# A nanobody against a Chloroflexota nucleotidyltransferase domain

The starting nanobody sits against a helix of its target, a nucleotidyltransferase domain-containing protein from Chloroflexota, with CDR3 reaching a nearby loop. All structures and binding changes here are computed, and none has been checked by measurement.

Target: MQKRRTQLEAKFGRAWQVAEQGAALLKSEFGAERVAVFGSLLAPNLFHHRSDVDLAVWGLPEDDYFRAVGRLQSLDGQISVDLVVVEMASPRLQKKIAHEGKLL

Starting nanobody: QVQLQESGGGLVEAGGSLRLSCLGSGLFSRFSERGWFRQAPGKEREFVASILTKTGKKNYADSVKGRFTISRDNAKNTVYLQMSSLKPEDTAVYYCAGHVRDRPTVWGQGTQVTVSS

Predicted complex (target, then binder):
Amino acid sequence: MQKRRTQLEAKFGRAWQVAEQGAALLKSEFGAERVAVFGSLLAPNLFHHRSDVDLAVWGLPEDDYFRAVGRLQSLDGQISVDLVVVEMASPRLQKKIAHEGKLL
Amino acid sequence: QVQLQESGGGLVEAGGSLRLSCLGSGLFSRFSERGWFRQAPGKEREFVASILTKTGKKNYADSVKGRFTISRDNAKNTVYLQMSSLKPEDTAVYYCAGHVRDRPTVWGQGTQVTVSS
Repeated sequence: MQKRRTQLEAKFGRAWQVAEQGAALLKSEFGAERVAVFGSLLAPNLFHHRSDVDLAVWGLPEDDYFRAVGRLQSLDGQISVDLVVVEMASPRLQKKIAHEGKLL
Repeated sequence: QVQLQESGGGLVEAGGSLRLSCLGSGLFSRFSERGWFRQAPGKEREFVASILTKTGKKNYADSVKGRFTISRDNAKNTVYLQMSSLKPEDTAVYYCAGHVRDRPTVWGQGTQVTVSS
């Protein structure tokens, strides 16, 4: 019980490091205007061993999407990163990110 | 549900050529971008090539530029990666990928490419 909780807490910490590294990378290498985290990283009680890092980005050029995904996937072999380009997202998802997201 | 299936991997000599195929099933018109990634043993997954659905614009990683060509056949719902001048460093599992807006990247199961010297 304590061992499982400690392992999940360690993974949560690594996921936050990946989120912060990903935001810096998107801004510096791809010229992104803003980056936010959303989803289970903001709700520790919903975070589990299969949870992804959810990043939202503003100002990522359309034709850089998969190149950016590739760089994000290279940050940690055990932490998957999902990337949403906010300008291209549905209005419902845009509202969710605006209400629930944390700018990095 | 959208699924991607790679084929065309195998063993090839350095300097050789190989063509990978990625067959899509499901709602392919929903992809905004399709592409290829690869993962060598002990390394992280890296971008190789992509093609935008709307404009047809192609993008390549620097390490493959001039040697690899991405293309598509809309009638067959297939994306190709033509690899030439292959090097041992190109040895990896190659993954087909598709992006659908508001959704995580869709990944194929991967196909092994092994380049012998």

Numbering runs sequentially along each chain, without an antibody scheme. Binder residues E33, F37, F47, S50, A97, H99 and T105 surround F66 on the target helix. In CDR2, K57 forms a salt bridge with target D63, while CDR3 residues R101 and D102 meet target M88 to S90. This design is the first baseline.

## CDR3 and the target loop

Let's talk about L52K/D102E. Binder L52 packs against target D63, while D102 hydrogen-bonds to target S90 and touches A89 and L93. The pair is predicted to hurt binding. E102 keeps the aspartate's contacts and K52 reaches target E62, but binder A97 and T105 lose F66. The longer side chains may nudge the nanobody off that ring, though neither can be blamed alone.

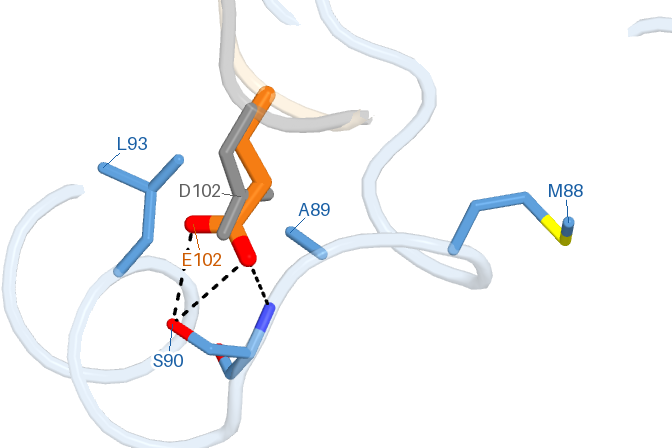
D102E beside target M88, A89, S90 and L93, with the old side chain gray, the new one orange and the target blue. Each close-up shows one of several predicted models, with close polar atoms joined by dashes; the text counts only contacts that most of the models share.

In F28G/R101Q, binder F28 has no lasting target contact, while R101 packs on target M88 and hydrogen-bonds to its backbone. Following these mutations, the nanobody is expected to bind more tightly, so this becomes the baseline. Q101 keeps the hydrogen bond without the packing, G28 touches nothing, and T105 loses target F66. These contacts don't explain the gain.

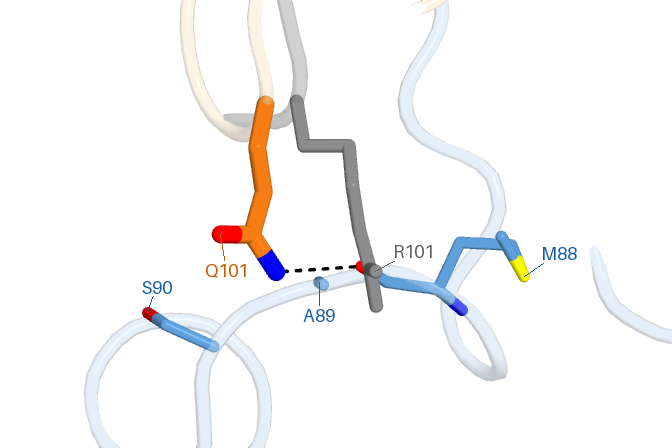
R101Q with target M88, A89 and S90.

D102Y replaces the aspartate that hydrogen-bonds to target S90 and packs on L93. If it goes ahead, the baseline is predicted to be the far better binder. Y102 lies against target M88, A89 and S90 without those hydrogen bonds, and binder H99 loses its bond to target Y65. A small carboxylate can accept bonds from both a backbone NH and a serine hydroxyl, an arrangement a bulky ring probably cannot copy.

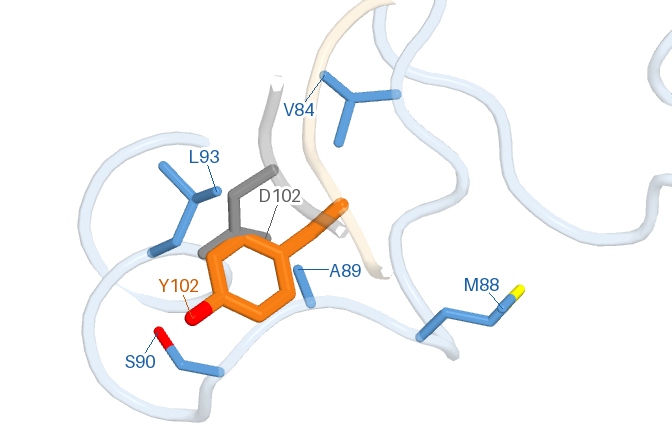
D102Y among target V84, M88, A89, S90 and L93.

## Around the target helix

Let's talk about R34L, at a CDR1 residue that only grazes target F66. It makes no appreciable difference to predicted binding, and the baseline stays. Leucine is just as peripheral, suggesting that the charge here matters little.

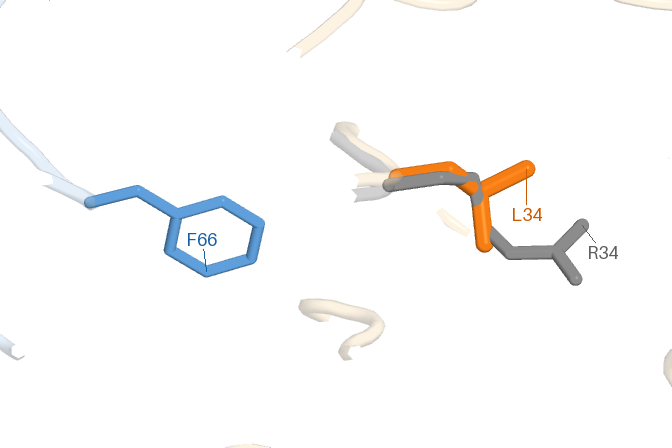
R34L near target F66.

R34N/L52P changes the same arginine along with L52, which in this baseline rests on target E62. Following the pair, the nanobody should bind about as tightly as the baseline, which is retained. N34 still only brushes target F66, and P52 makes no consistent contact, so the leucine's packing looks dispensable.

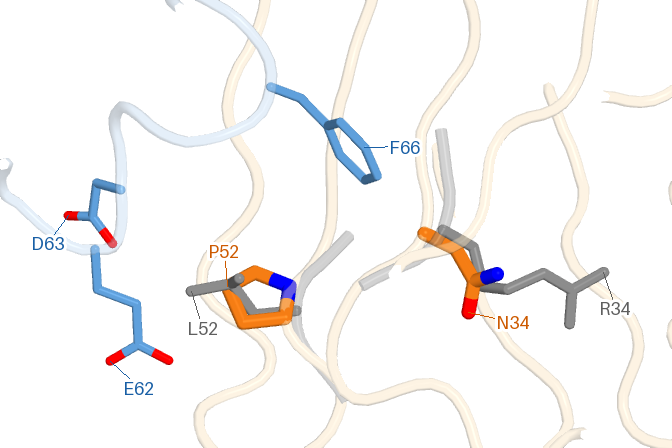
L52P and R34N with target E62, D63 and F66.

E33V/L52H/Q101Y/D102L alters residues that touch target F66, E62, M88 and S90, respectively. If it goes ahead, the baseline is predicted to remain much the stronger binder. The pose shifts. H52 hydrogen-bonds to target E62 and Y101 to the E87 backbone, but L102 cannot bond to S90, and the binder framework loses packing on target G70 and S74. Losing the aspartate is a plausible cause, given D102Y, but it isn't isolated here.

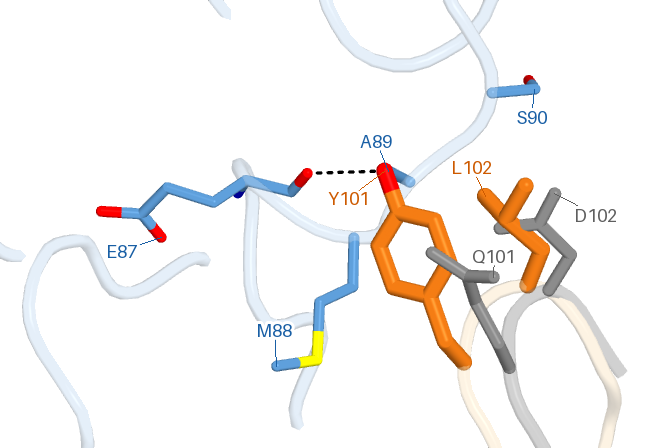
D102L and Q101Y by target E87, M88, A89 and S90, with the old binder laid onto the new pose.

Let's talk about G35L/T105F. Binder G35 skims target F66, and T105 lightly touches Y65, F66 and V69. The pair hurts predicted binding badly. Both new side chains pack on the helix, yet binder F47, L52 and K57 lose their packing on target R67, E62 and D63. Extra bulk in the middle may be prying the CDR2 side away.

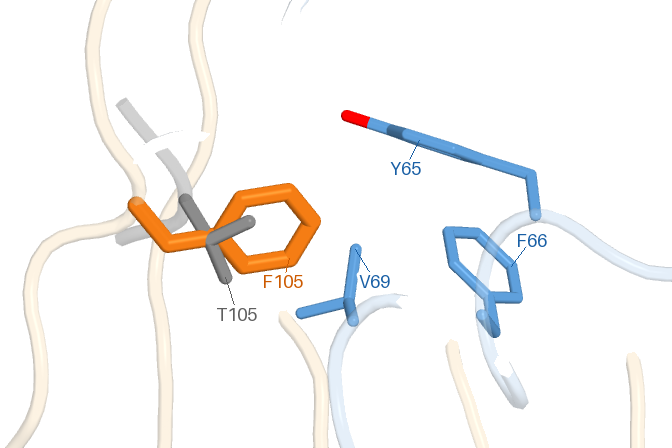
T105F against target Y65, F66 and V69.

K57Y/A97F removes the salt bridge to target D63 and enlarges an alanine lying against target F66. Following it, binding is expected to be far weaker. No reliable pose emerges, so there are no new contacts to read. The lost charge pair, crowding around F66, or both could be responsible.

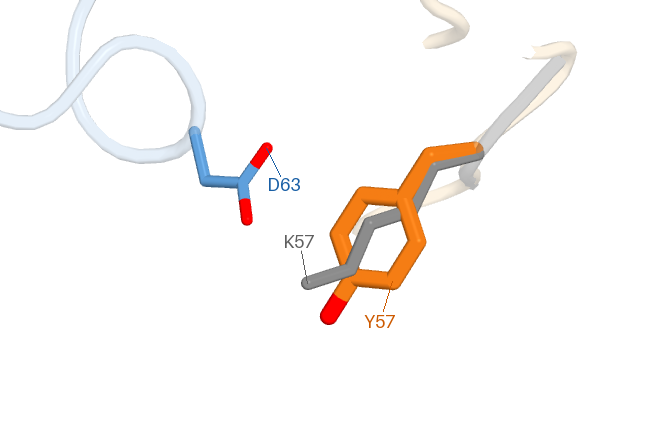
K57Y near target D63, with the variant laid onto the earlier design's pose.

## CDR1 and the residues facing F66

S32L changes a CDR1 serine with no persistent target contact. If it goes ahead, the baseline is predicted to be outperformed, and this variant takes its place. L32 just reaches target M88, binder E44 gains a hydrogen bond to target S74, and T105 replaces H99 in bonding to target Y65. Leucine suits a methionine neighbor, though such light contact may be only part of the reason.

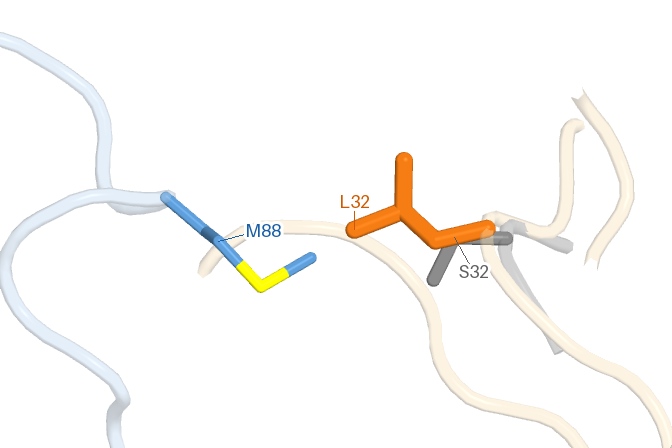
S32L beside target M88.

Let's talk about E33V/S50L/H99V/D102M. The first three positions pack on target F66, H99 also touches Y65, and D102 holds S90. Together the mutations greatly weaken predicted binding. The nanobody adopts a different pose, with M102 at target R71, away from the loop. V33, L50 and V99 all find F66, which suggests that hydrophobic contact there is not enough to hold the original orientation.

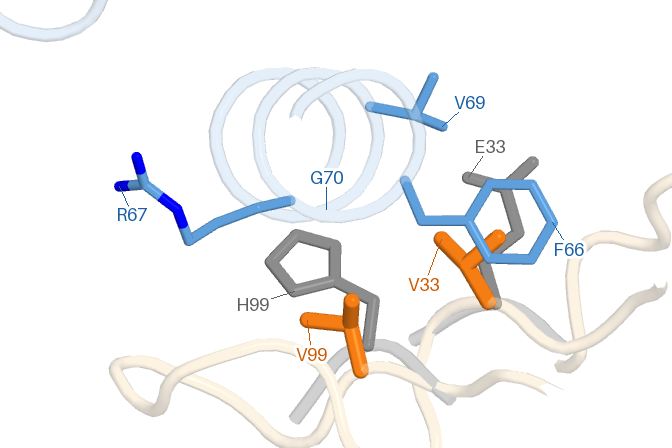
H99V and E33V with target F66, R67, V69 and G70, with the old binder laid onto the new pose.

In L32D/S50P, the leucine grazes target M88 and the serine packs on F66. Following these mutations, the nanobody is expected to bind much less tightly. D32 has no stable contact, and although P50 still meets F66, binder E44, L52 and Y60 lose target contacts. Aspartate is a poor partner for methionine, and proline may distort the strand leading into CDR2; their effects can't be separated.

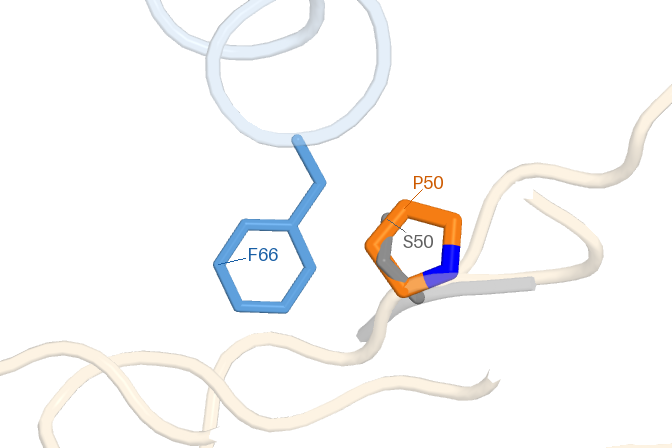
S50P next to target F66.

R30N/E33V/L52V/H99Y spans all three CDRs. R30 has no regular contact, E33 packs on target F66, L52 on E62, and H99 on Y65 and F66. If it goes ahead, the baseline is predicted to be beaten, so all four mutations carry forward. N30 stays free, V33 keeps F66, and V52 touches target E62 and D63. Y99 adds packing on target M88 and a hydrogen bond to the V85 backbone, while binder N59 gains a bond to target D64. Removing a charge beside F66 could help, but V33 also appears in two poor variants, and no single mutation earns the credit.

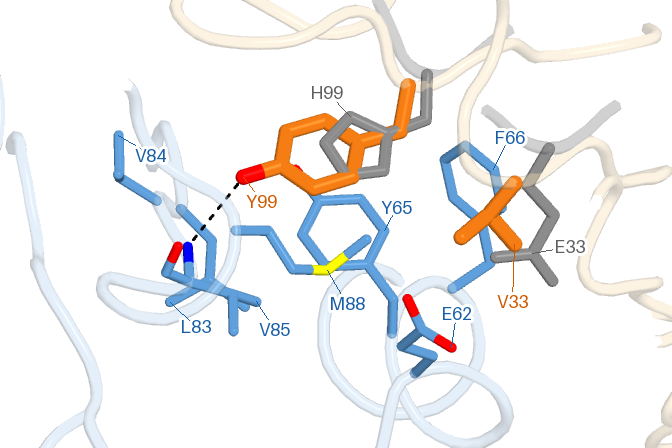
H99Y and E33V with target E62, Y65, F66, L83, V84, V85 and M88.

## Between the target helix and loop

Let's talk about Y99F/Q101H. Binder Y99 hydrogen-bonds to the backbone of target V85, and Q101 to that of M88 while packing on A89 and S90. Predicted binding suffers greatly. F99 preserves the ring packing, but those backbone bonds vanish and H101 touches only M88. Leaving the target's backbone without polar partners may be costly, though either mutation could dominate.

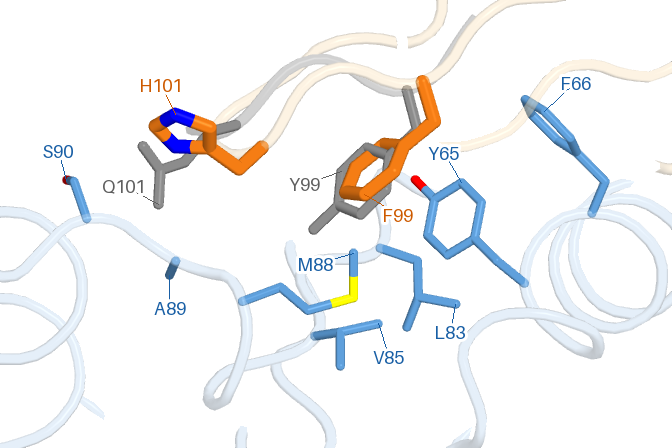
Y99F and Q101H with target Y65, F66, L83, V85, M88, A89 and S90.

L32F/G35K/N59F/D102I changes the binder's packing on target M88, its light touch on F66, and its hydrogen bonds to D63, D64 and S90. Following it, far weaker binding is expected. The complex has no dependable pose. Lost polar anchors and added bulk near F66 are both plausible causes.

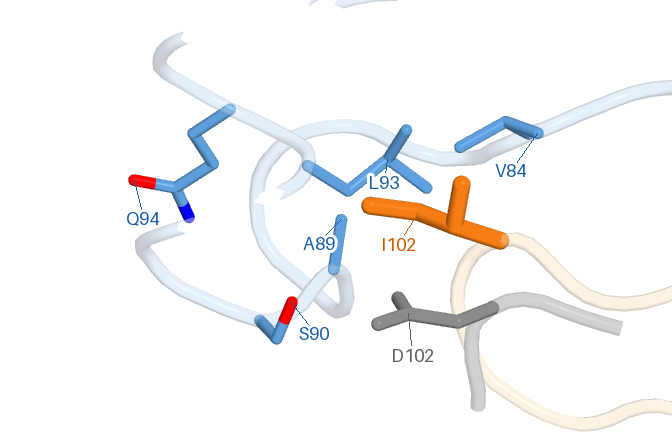
D102I near target V84, A89, S90, L93 and Q94, with the variant laid onto the earlier design's pose.

S50N/T105I replaces two small residues that pack on target F66. If it goes ahead, the baseline is predicted to be roughly matched, and so it stays. N50 hydrogen-bonds to the backbone of target D63 and F66, I105 spreads over Y65, F66 and V69, and Y99 trades target M88 for V85. Modest growth seems tolerated, but extra contacts need not mean a gain.

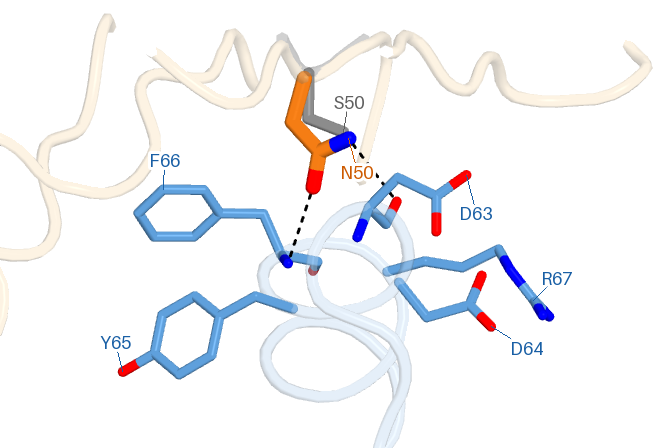
S50N with target D63, D64, Y65, F66 and R67.

Let's talk about Y99H, which undoes the tyrosine that packs on target Y65, F66 and M88 and bonds to V85. Predicted binding is essentially unchanged, and the baseline keeps Y99. H99 packs on target Y65 and F66 and hydrogen-bonds to Y65 instead. Either polar ring apparently serves, so the V85 bond alone is unlikely to explain the earlier gain or the loss with Y99F/Q101H.

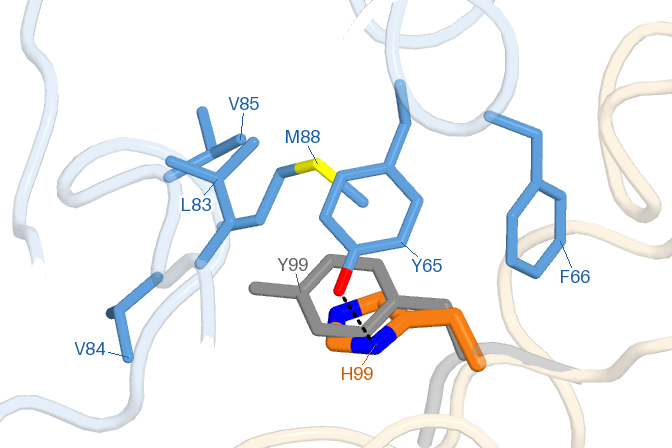
Y99H with target Y65, F66, L83, V84, V85 and M88.

## The whole interface

The best design carries F28G/R30N/S32L/E33V/L52V/H99Y/R101Q. It has a confidently modelled interface and is predicted to bind far better than the start.

Final nanobody: QVQLQESGGGLVEAGGSLRLSCLGSGLGSNFLVRGWFRQAPGKEREFVASIVTKTGKKNYADSVKGRFTISRDNAKNTVYLQMSSLKPEDTAVYYCAGYVQDRPTVWGQGTQVTVSS

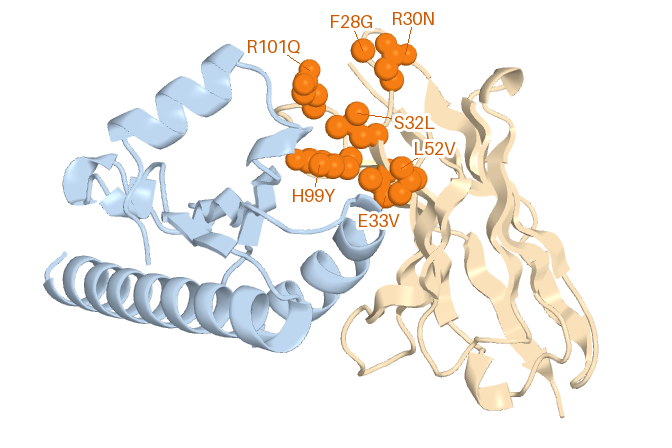
The final complex, with the target pale blue, the binder pale orange and side chains that differ from the start as orange spheres.

The predictions favor a snug pocket around target F66, lined by binder V33, F37, F47, S50, A97 and T105, with a polar ring, tyrosine or histidine, at 99. On the helix side, they favor keeping K57 and N59 as partners for target D63 and D64, although neither is tested alone. At the loop, they favor leucine at binder 32 beside target M88, glutamine at 101 against its backbone, and above all aspartate at 102 for target S90. Binder positions 34 and 52 appear more forgiving.

The main thing to avoid is replacing D102, since every variant that does so is predicted to bind worse. Large side chains at binder 35 or 97, phenylalanine at 105 and proline at 50 also look risky, though each is seen only alongside other mutations.